The target was a bacterial acetyltransferase.

Target sequence: MTEKEKMLRGDLYVSLGDELFNDRQHANEIMFEYNSLHPKEIEKRMDLLRRLFGHAPKEFFIEQPFRCAYGYNIYWGENSFANYNCTILDCGKVTIGKNVMIGPNVNIFTANHALSPKERMENLEYADPVEICDGVWIGGGSTINPGVRIGENSVVGSGSVVTKSIPDNVLAVGNPCRVIRKLDNE

Starting minibinder sequence: SRKLTPKLRALADRFAEVREQYGEALGSGAPEEEIDRLARQMFDLREQIYAEGGQEWDFAVVS

The two are predicted to dock like this:
């Protein structure tokens, strides 16, 4: 089993090999071009992102700049938006639902280093998926940790660190992020 | 500090089992519906582990 196959399966893998390095370099080349395009080149900008992502819908928008590890593990839903300086470390699958709004300077992480010092010295990593459900709003400056699901229509307050999944239809804030009330969603 | 009760151990073992099924589904190109179902099971099991007093390292992949 290749290291890429291990990564995609959520197994322990080594990221330093040629295949995964070249995948990251490919993503970096697309993002370099994306982030260098004139802001008015809307269609060219979105077309580059469609080449980068595992799935990109007909209608979506991402402000410049954008960064990710691979791109091909990121799946975007229709009418979703990400503001400036979004970073997604998509060593595992990141699913972003319909009508999601991501504030500026939001980080989404799927990557874990191994727990044991020996395994870390061997450069072993593994990834857990992240799901951002339909209608979610993530406030700017927030961090989403590996293995987190943010439930439908919920709001994550600015500057939050989401360490655990958030249920549907709530407002959650803080570091660590905690539910502070239920939202009355129609 | 946490204790690994029999219930928590069973949940952690089930999580590892579902993680393996999820990885196999991704590697074999299974239908998106099956992949999503397995991912949802992992999210649900993670929450059950937390409810039983588990921590992040109860999900860790080890050699």
């Amino acid at each position: 089993m290749t290291e890429k196959e291990k990564m995609l399966r959520g197994d322990l893998y080594v990221s330093l090999g040629d295949e995964l390095f070249n995948d990251r370099q490919h993503a970096n080349e697309i993002m370099f071009e994306y982030n260098s395009l004139h802001p008015k080149e809307i269609e060219k900008r979105m077309d580059l992102l469609r080449r980068l992502f595992g799935h990109a819908p007909k209608e979506f928008f991402i402000e410049q700049p954008f960064r990710c590890a691979y791109g091909y593990n990121i799946y975007w839903g229709e009418n979703s938006f990400a503001n400036y300086n979004c970073t997604i470390l998509d060593c595992g699958k990141v699913t972003i639902g319909k009508n999601v709004m991501i504030g500026p300077n939001v980080n989404i992480f799927t990557a874990n280093h191994a727990l044991s010092p020996k395994e870390r010295m061997e450069n072993l990593e593994y990834a857990d998926p992240v799901e951002i459900c339909d209608g979610v709003w993530i406030g700017g400056g927030s961090t989403i940790n590996p293995g987190v699901r943010i439930g439908e229509n919920s709001v994550v307050g600015s500057g939050s660190v989401v360490t655990k999944s958030i249920p549907d239809n709530v407002l959650a804030v803080g570091n660590p992020c905690r539910v502070i009330r239920k939202l009355d969603n129609e | 500090s946490r204790k690994l009760t029999p219930k928590l151990r069973a949940l952690a073992d089930r999580f590892a089992e579902v993680r393996e099924q999820y990885g196999e589904a991704l590697g074999s190109g299974a239908p998106e519906e099956e992949i999503d179902r397995l991912a949802r099971q992992m999210f649900d099991l993670r929450e059950q582990i937390y409810a039983e007093g588990g921590q992040e390292w109860d999900f860790a992949v080890v050699s």

All structures and binding effects described here were predicted by computation, and none was measured in the laboratory.

Bearing the substitutions E24→D, V61→P, V62→K and S63→N, the binder was predicted to bind the target far less strongly than the starting design, which remained the baseline. In the binder's terminal loop, V61 had rested against target L12 and Y126, and S63 had hydrogen-bonded to target E119. Binder V62, and E24 in helix 1, had only grazed the target. The variant could not be placed reliably, so the loss could not be traced to any one change.

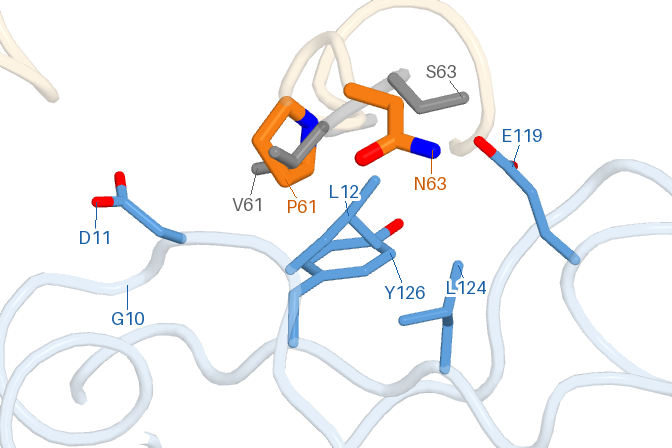
V61→P and S63→N are shown near target L12, E119 and Y126, with old side chains in gray, new ones in orange and target residues in blue. Dashes in these pictures mark polar contacts in a single prediction; the description keeps to bonds found in a majority of the models.

Upon F43→I, Y50→F and V61→M, the modelled complex formed far less readily. In binder helix 2, F43 had covered a broad target patch comprising P129, V130, E131, G147, V148 and R149, while Y50 had leaned on target K164. No dependable arrangement emerged for the variant. A smaller, branched isoleucine may have been unable to replace the flat ring, although the hydroxyl lost at binder position 50 or the longer side chain at 61 could also have contributed.

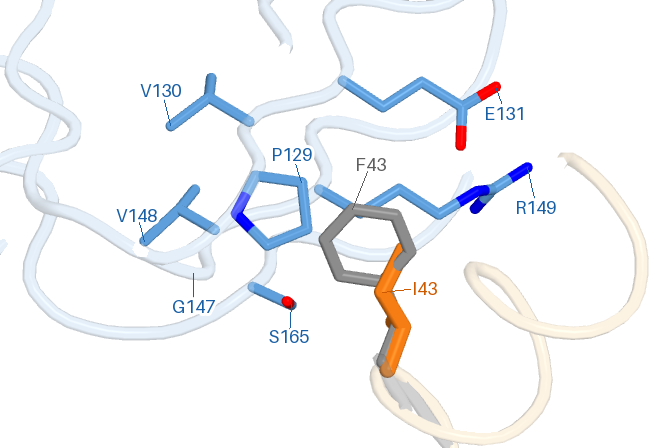
F43→I is overlaid on the baseline pose beside target P129 to E131 and G147 to R149.

Our calculations indicated that E47→I, Y50→T and V62→Y strongly disfavored complex formation, leaving the binder's position uncertain. Binder E47 had hydrogen-bonded to the backbone of target S165, which an isoleucine side chain cannot do, and threonine offered less reach than tyrosine toward target K164. Helix 2 may therefore have lost its hold on this target loop, though the added bulk at binder position 62 was not tested separately.

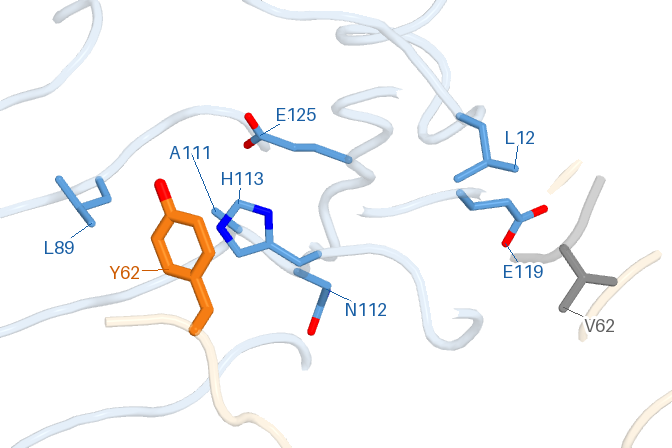
V62→Y is overlaid on the baseline pose near target L12, H113 and E119.

With W57→S and V61→P in its terminal loop, the binder was predicted to bind more strongly, and this variant became the baseline. Serine only brushed target L115, where tryptophan had nestled, while proline preserved valine's contacts with target L12 and Y126. Binder A60 shifted from target L115 to Y126, and binder E56 gained a hydrogen bond to that tyrosine, although it also approached the like charge of target D128. Removing a bulky ring and restricting the backbone may together have settled the loop against Y126. Evidently V61→P, also present in the first variant, was not harmful in every setting.

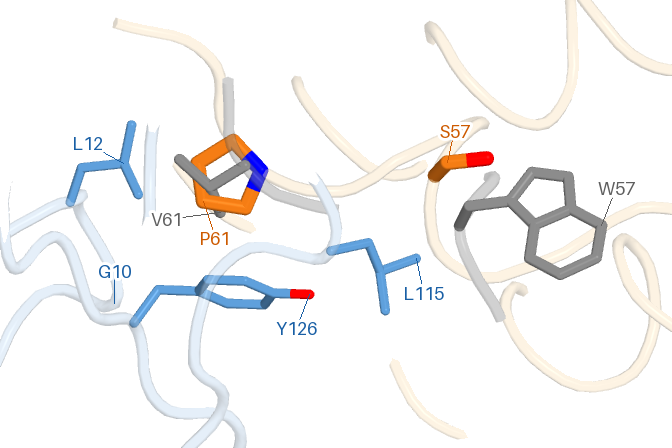
W57→S and V61→P are shown with target G10, L12, L115 and Y126.

Upon G23→R, E32→Q and M42→L, the complex was predicted to form far less readily, with no well-defined geometry. Binder G23 had lain just within reach of target R9, so arginine there probably brought crowding and charge repulsion. Glutamine also removed the charge with which binder E32 had formed a salt bridge to target K93. Binder M42 had made only marginal contact with target D128 and P129.

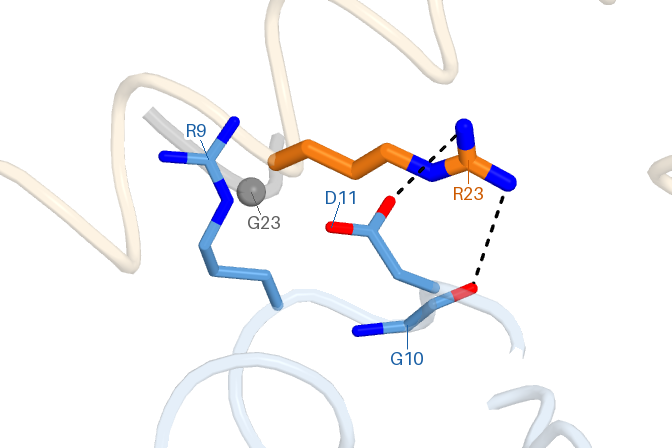
G23→R is shown beside target R9, G10 and D11.

The calculations indicated that R40→H and E47→L, both in helix 2, weighed heavily against complex formation. Binder R40 had formed a salt bridge with target E131 and lain along target R149 despite their shared charge. Histidine, shorter and mostly neutral, was unlikely to maintain that bridge, and leucine could not reproduce the hydrogen bond from E47 to the target S165 backbone. Without a trustworthy structure of the variant, either explanation remained possible.

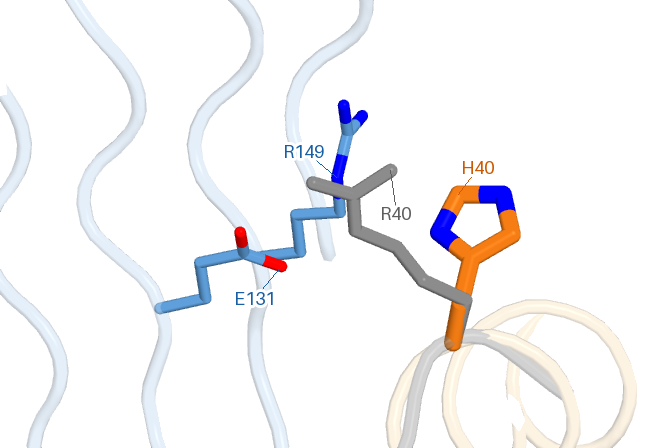
R40→H is overlaid on the baseline pose next to target E131 and R149.

Bearing E32→Y, A39→H, M42→Y and E56→N, the binder was expected to bind far less strongly and had no clear placement. The substitutions replaced the acid paired with target K93 and altered the side chain hydrogen-bonded to target Y126. They also put rings at binder positions 39 and 42, which had skimmed target P129 and perhaps had little room to spare.

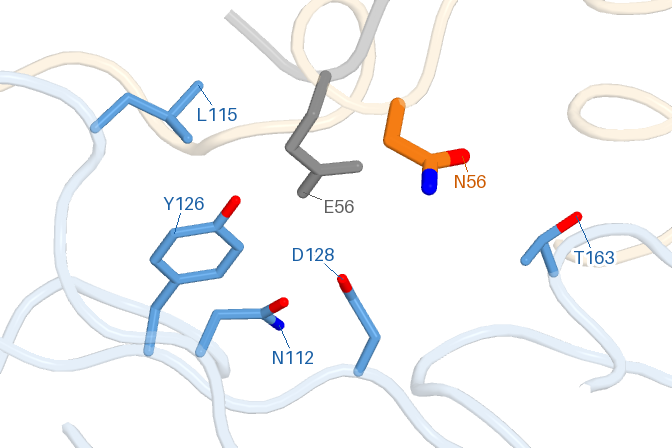
E56→N is shown with target L115, Y126 and D128.

Upon A12→V and S57→E, the modelled complex formed about as readily as before, and the baseline was kept. Binder position 12, in helix 1, made no persistent target contact with either side chain, and glutamate at 57 touched target L115 as lightly as serine had. The hydrogen bond between binder E56 and target Y126 disappeared without evident cost, suggesting that it was dispensable.

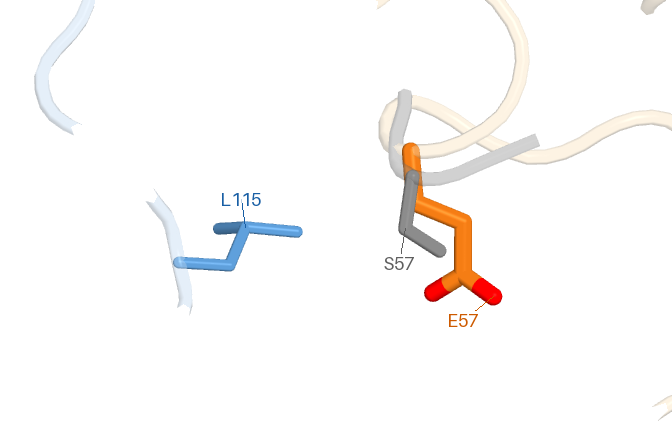
S57→E is shown beside target L115.

Our calculations indicated that G23→A, E24→D and E56→P greatly disfavored complex formation. Binder G23 and E24 had both bordered target R9, where an added methyl group or a shortened acid might have spoiled the fit of helix 1. Proline at 56 might instead have distorted the binder loop near target Y126. No reliable bound structure was available to distinguish these possibilities.

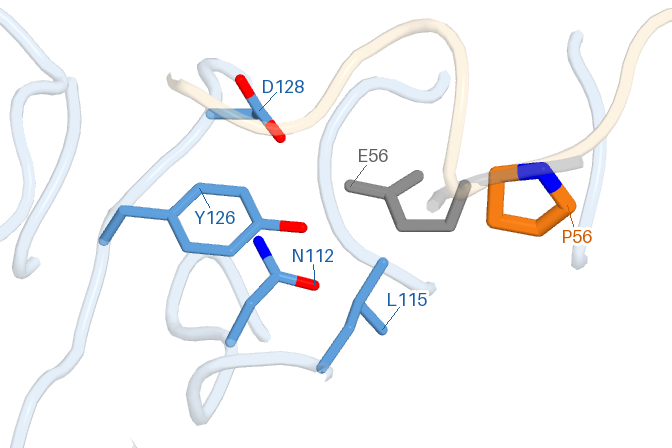
E56→P is shown with target N112, L115, Y126 and D128.

Carrying A12→V, E56→D, V62→R and S63→N, the binder was predicted to bind more strongly, and all these substitutions entered the baseline. The shorter D56 gave up the hydrogen bond to target Y126, and neither V12 nor R62 engaged the target steadily. Binder N63 lightly touched target D11 and L12, while binder P61 gained contact with D11. Elsewhere, binder R46 lost a hydrogen bond to the target G147 backbone. The loop may have found a better seat, but the contacts did not clearly explain the gain.

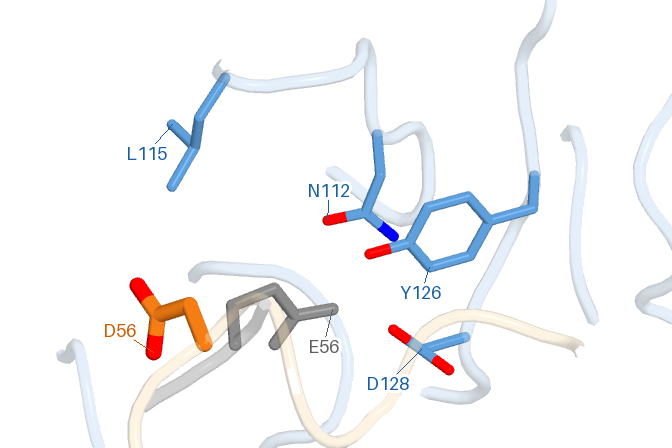
E56→D is shown near target Y126 and D128.

Upon R19→M, E24→K, L26→P and R46→E, the computed complex formed far less readily and lacked a credible arrangement. Binder R19 and R46, one from each helix, had both formed salt bridges with target D128, and R19 had also hydrogen-bonded to the target G10 backbone. The variant neutralized one charge and reversed the other. It likewise reversed binder E24, by then paired with target R9, and introduced a helix-breaking proline into helix 1. Any of these changes could have been costly.

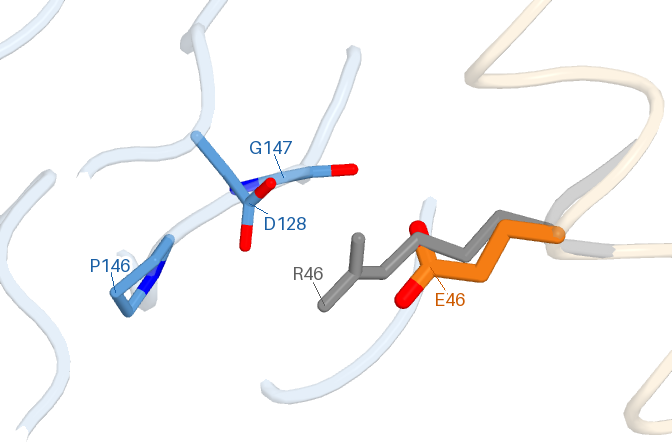
R46→E is overlaid on the baseline pose beside target D128, P146 and G147.

By our calculations, E24→D, A60→W and N63→F strongly disfavored complex formation, and the new contacts could not be established. The small binder A60 had fitted against target Y126, where tryptophan may have been too large, and phenylalanine added more bulk near target D11 and L12. Aspartate may also have fallen short of the salt bridge from binder E24 to target R9. E24→D had thus repeatedly accompanied large losses, though never alone.

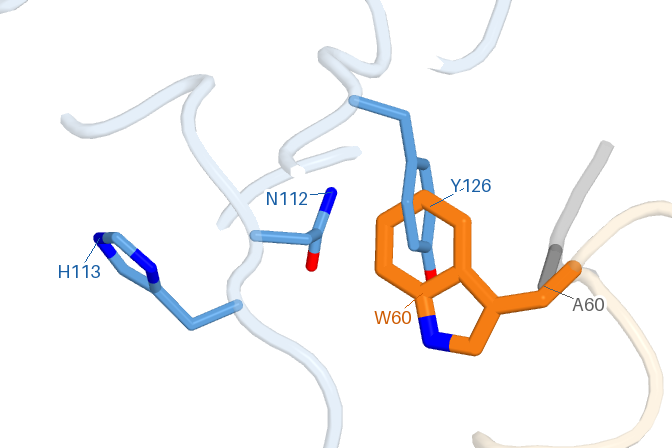
A60→W is overlaid on the baseline pose near target N112, H113 and Y126.

Bearing G23→W, D36→E, F43→Y and R46→S, the binder was predicted to bind far less strongly, in no definite orientation. Serine could not supply the salt bridge from binder R46 to target D128, and tryptophan demanded space beside target R9 where glycine had needed almost none. Tyrosine added a hydroxyl that the target patch around P129 and V148 may not have accommodated. Lengthening binder D36, then only loosely touching target K93, seemed milder, but its effect was not isolated.

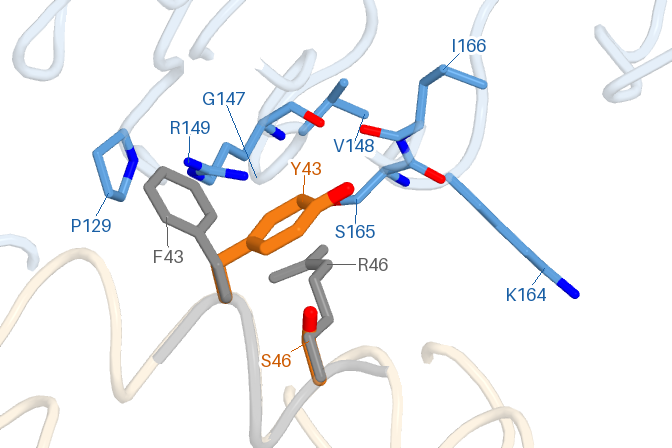
F43→Y and R46→S are overlaid on the baseline pose with target P129, G147, V148, R149 and S165.

Upon K3→N, A10→E and F15→Y, the complex was predicted to form more readily, and the variant became the baseline. In binder helix 1, Y15 just reached target D128, whereas phenylalanine had made no lasting contact. Binder R46 also regained its hydrogen bond to the target G147 backbone. Binder positions 3 and 10 had no steady target contact before or after. The tyrosine may have supported the polar network around D128, although effects within the binder itself were also plausible.

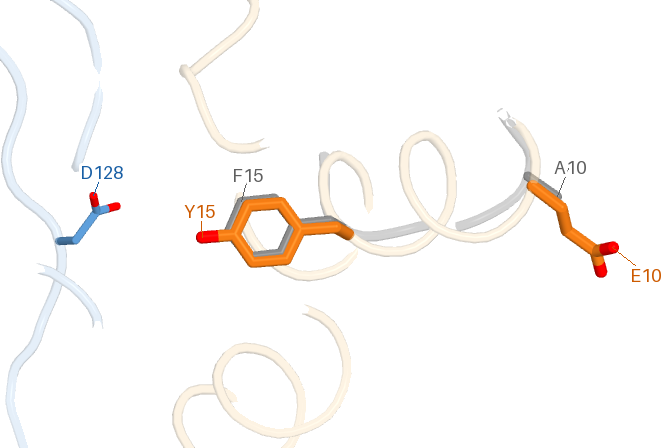
F15→Y and A10→E are shown with target D128.

Our calculations indicated that Y22→L, R40→K and F43→K sharply disfavored complex formation, with no convincing placement of the binder. The rings of binder Y22 and F43 had both pressed against target P129, a common pairing of aromatic side chains with proline, and both were removed. Lysine at 43 probably also brought positive charge near target R149, while lysine at 40 kept the charge suited to target E131 but lacked arginine's flat end group.

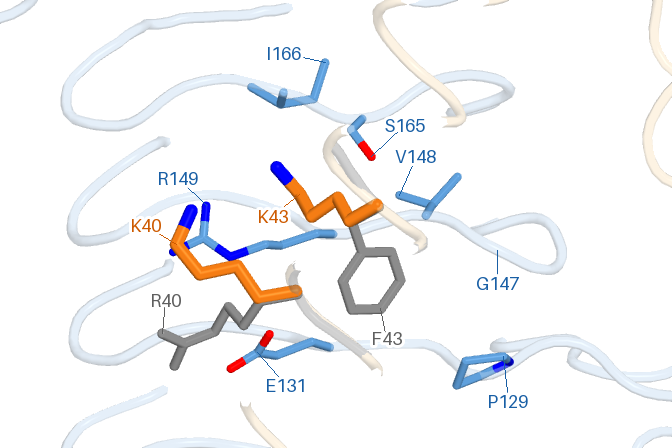
F43→K and R40→K are overlaid on the baseline pose beside target P129, E131 and R149.

With E20→G, F43→W, Y50→P and A60→K, the binder was expected to bind far less strongly. Glycine lost the salt bridge from binder E20 to target R9. Tryptophan still lay against target P129, E131 and R149 and hydrogen-bonded to the G147 backbone, but no longer covered V130 or V148. Proline lost the contact with target K164 and may have disturbed helix 2, since binder R40 lost its bridge to target E131 and binder E47 released target S165. Binder K60 stayed against target Y126 and gained a salt bridge to target E119, which evidently did not compensate.

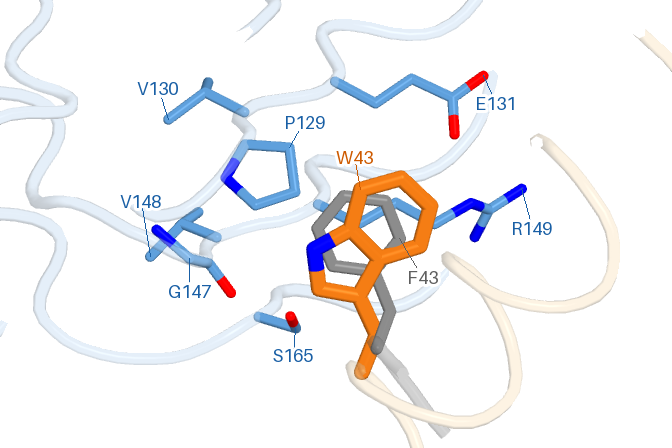
F43→W is shown with target P129 to E131, G147 to R149 and S165.

The best design overall carried K3→N, A10→E, A12→V, F15→Y, E56→D, W57→S, V61→P, V62→R and S63→N. It had a confidently modelled interface and was predicted to bind far more strongly than the starting design.

Final binder sequence: SRNLTPKLRELVDRYAEVREQYGEALGSGAPEEEIDRLARQMFDLREQIYAEGGQDSDFAPRN

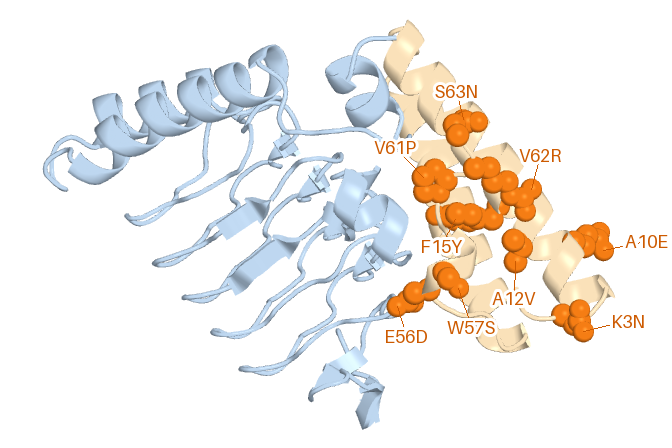
The whole final complex is shown with the target in pale blue, the binder in pale orange and the side chains that differ from the start as orange spheres.

Taken together, the predictions favored a binder with phenylalanine at 43 across the target patch of P129 to E131 and G147 to R149, flanked by tyrosines at 22 and 50 against target P129 and K164. Around these rings they favored complementary charges: binder R19 and R46 for target D128 and nearby backbone groups, binder E20 and E24 for target R9, binder E32 and D36 for target K93, and binder R40 for target E131. Binder E47 supplied a hydrogen bond to the target S165 backbone. In the binder's terminal loop, the preferred combination was a small residue at 57, alanine at 60 against target Y126, and proline at 61 against target D11, L12 and Y126.

Because substitutions always came in groups, these assignments remained inferences. The predictions argued against replacing binder F43, removing or reversing its paired charges, making position 47 hydrophobic, enlarging G23 or placing proline in either helix. They favored preserving the main helical contacts while varying the terminal loop and positions at or beyond the edge of the interface.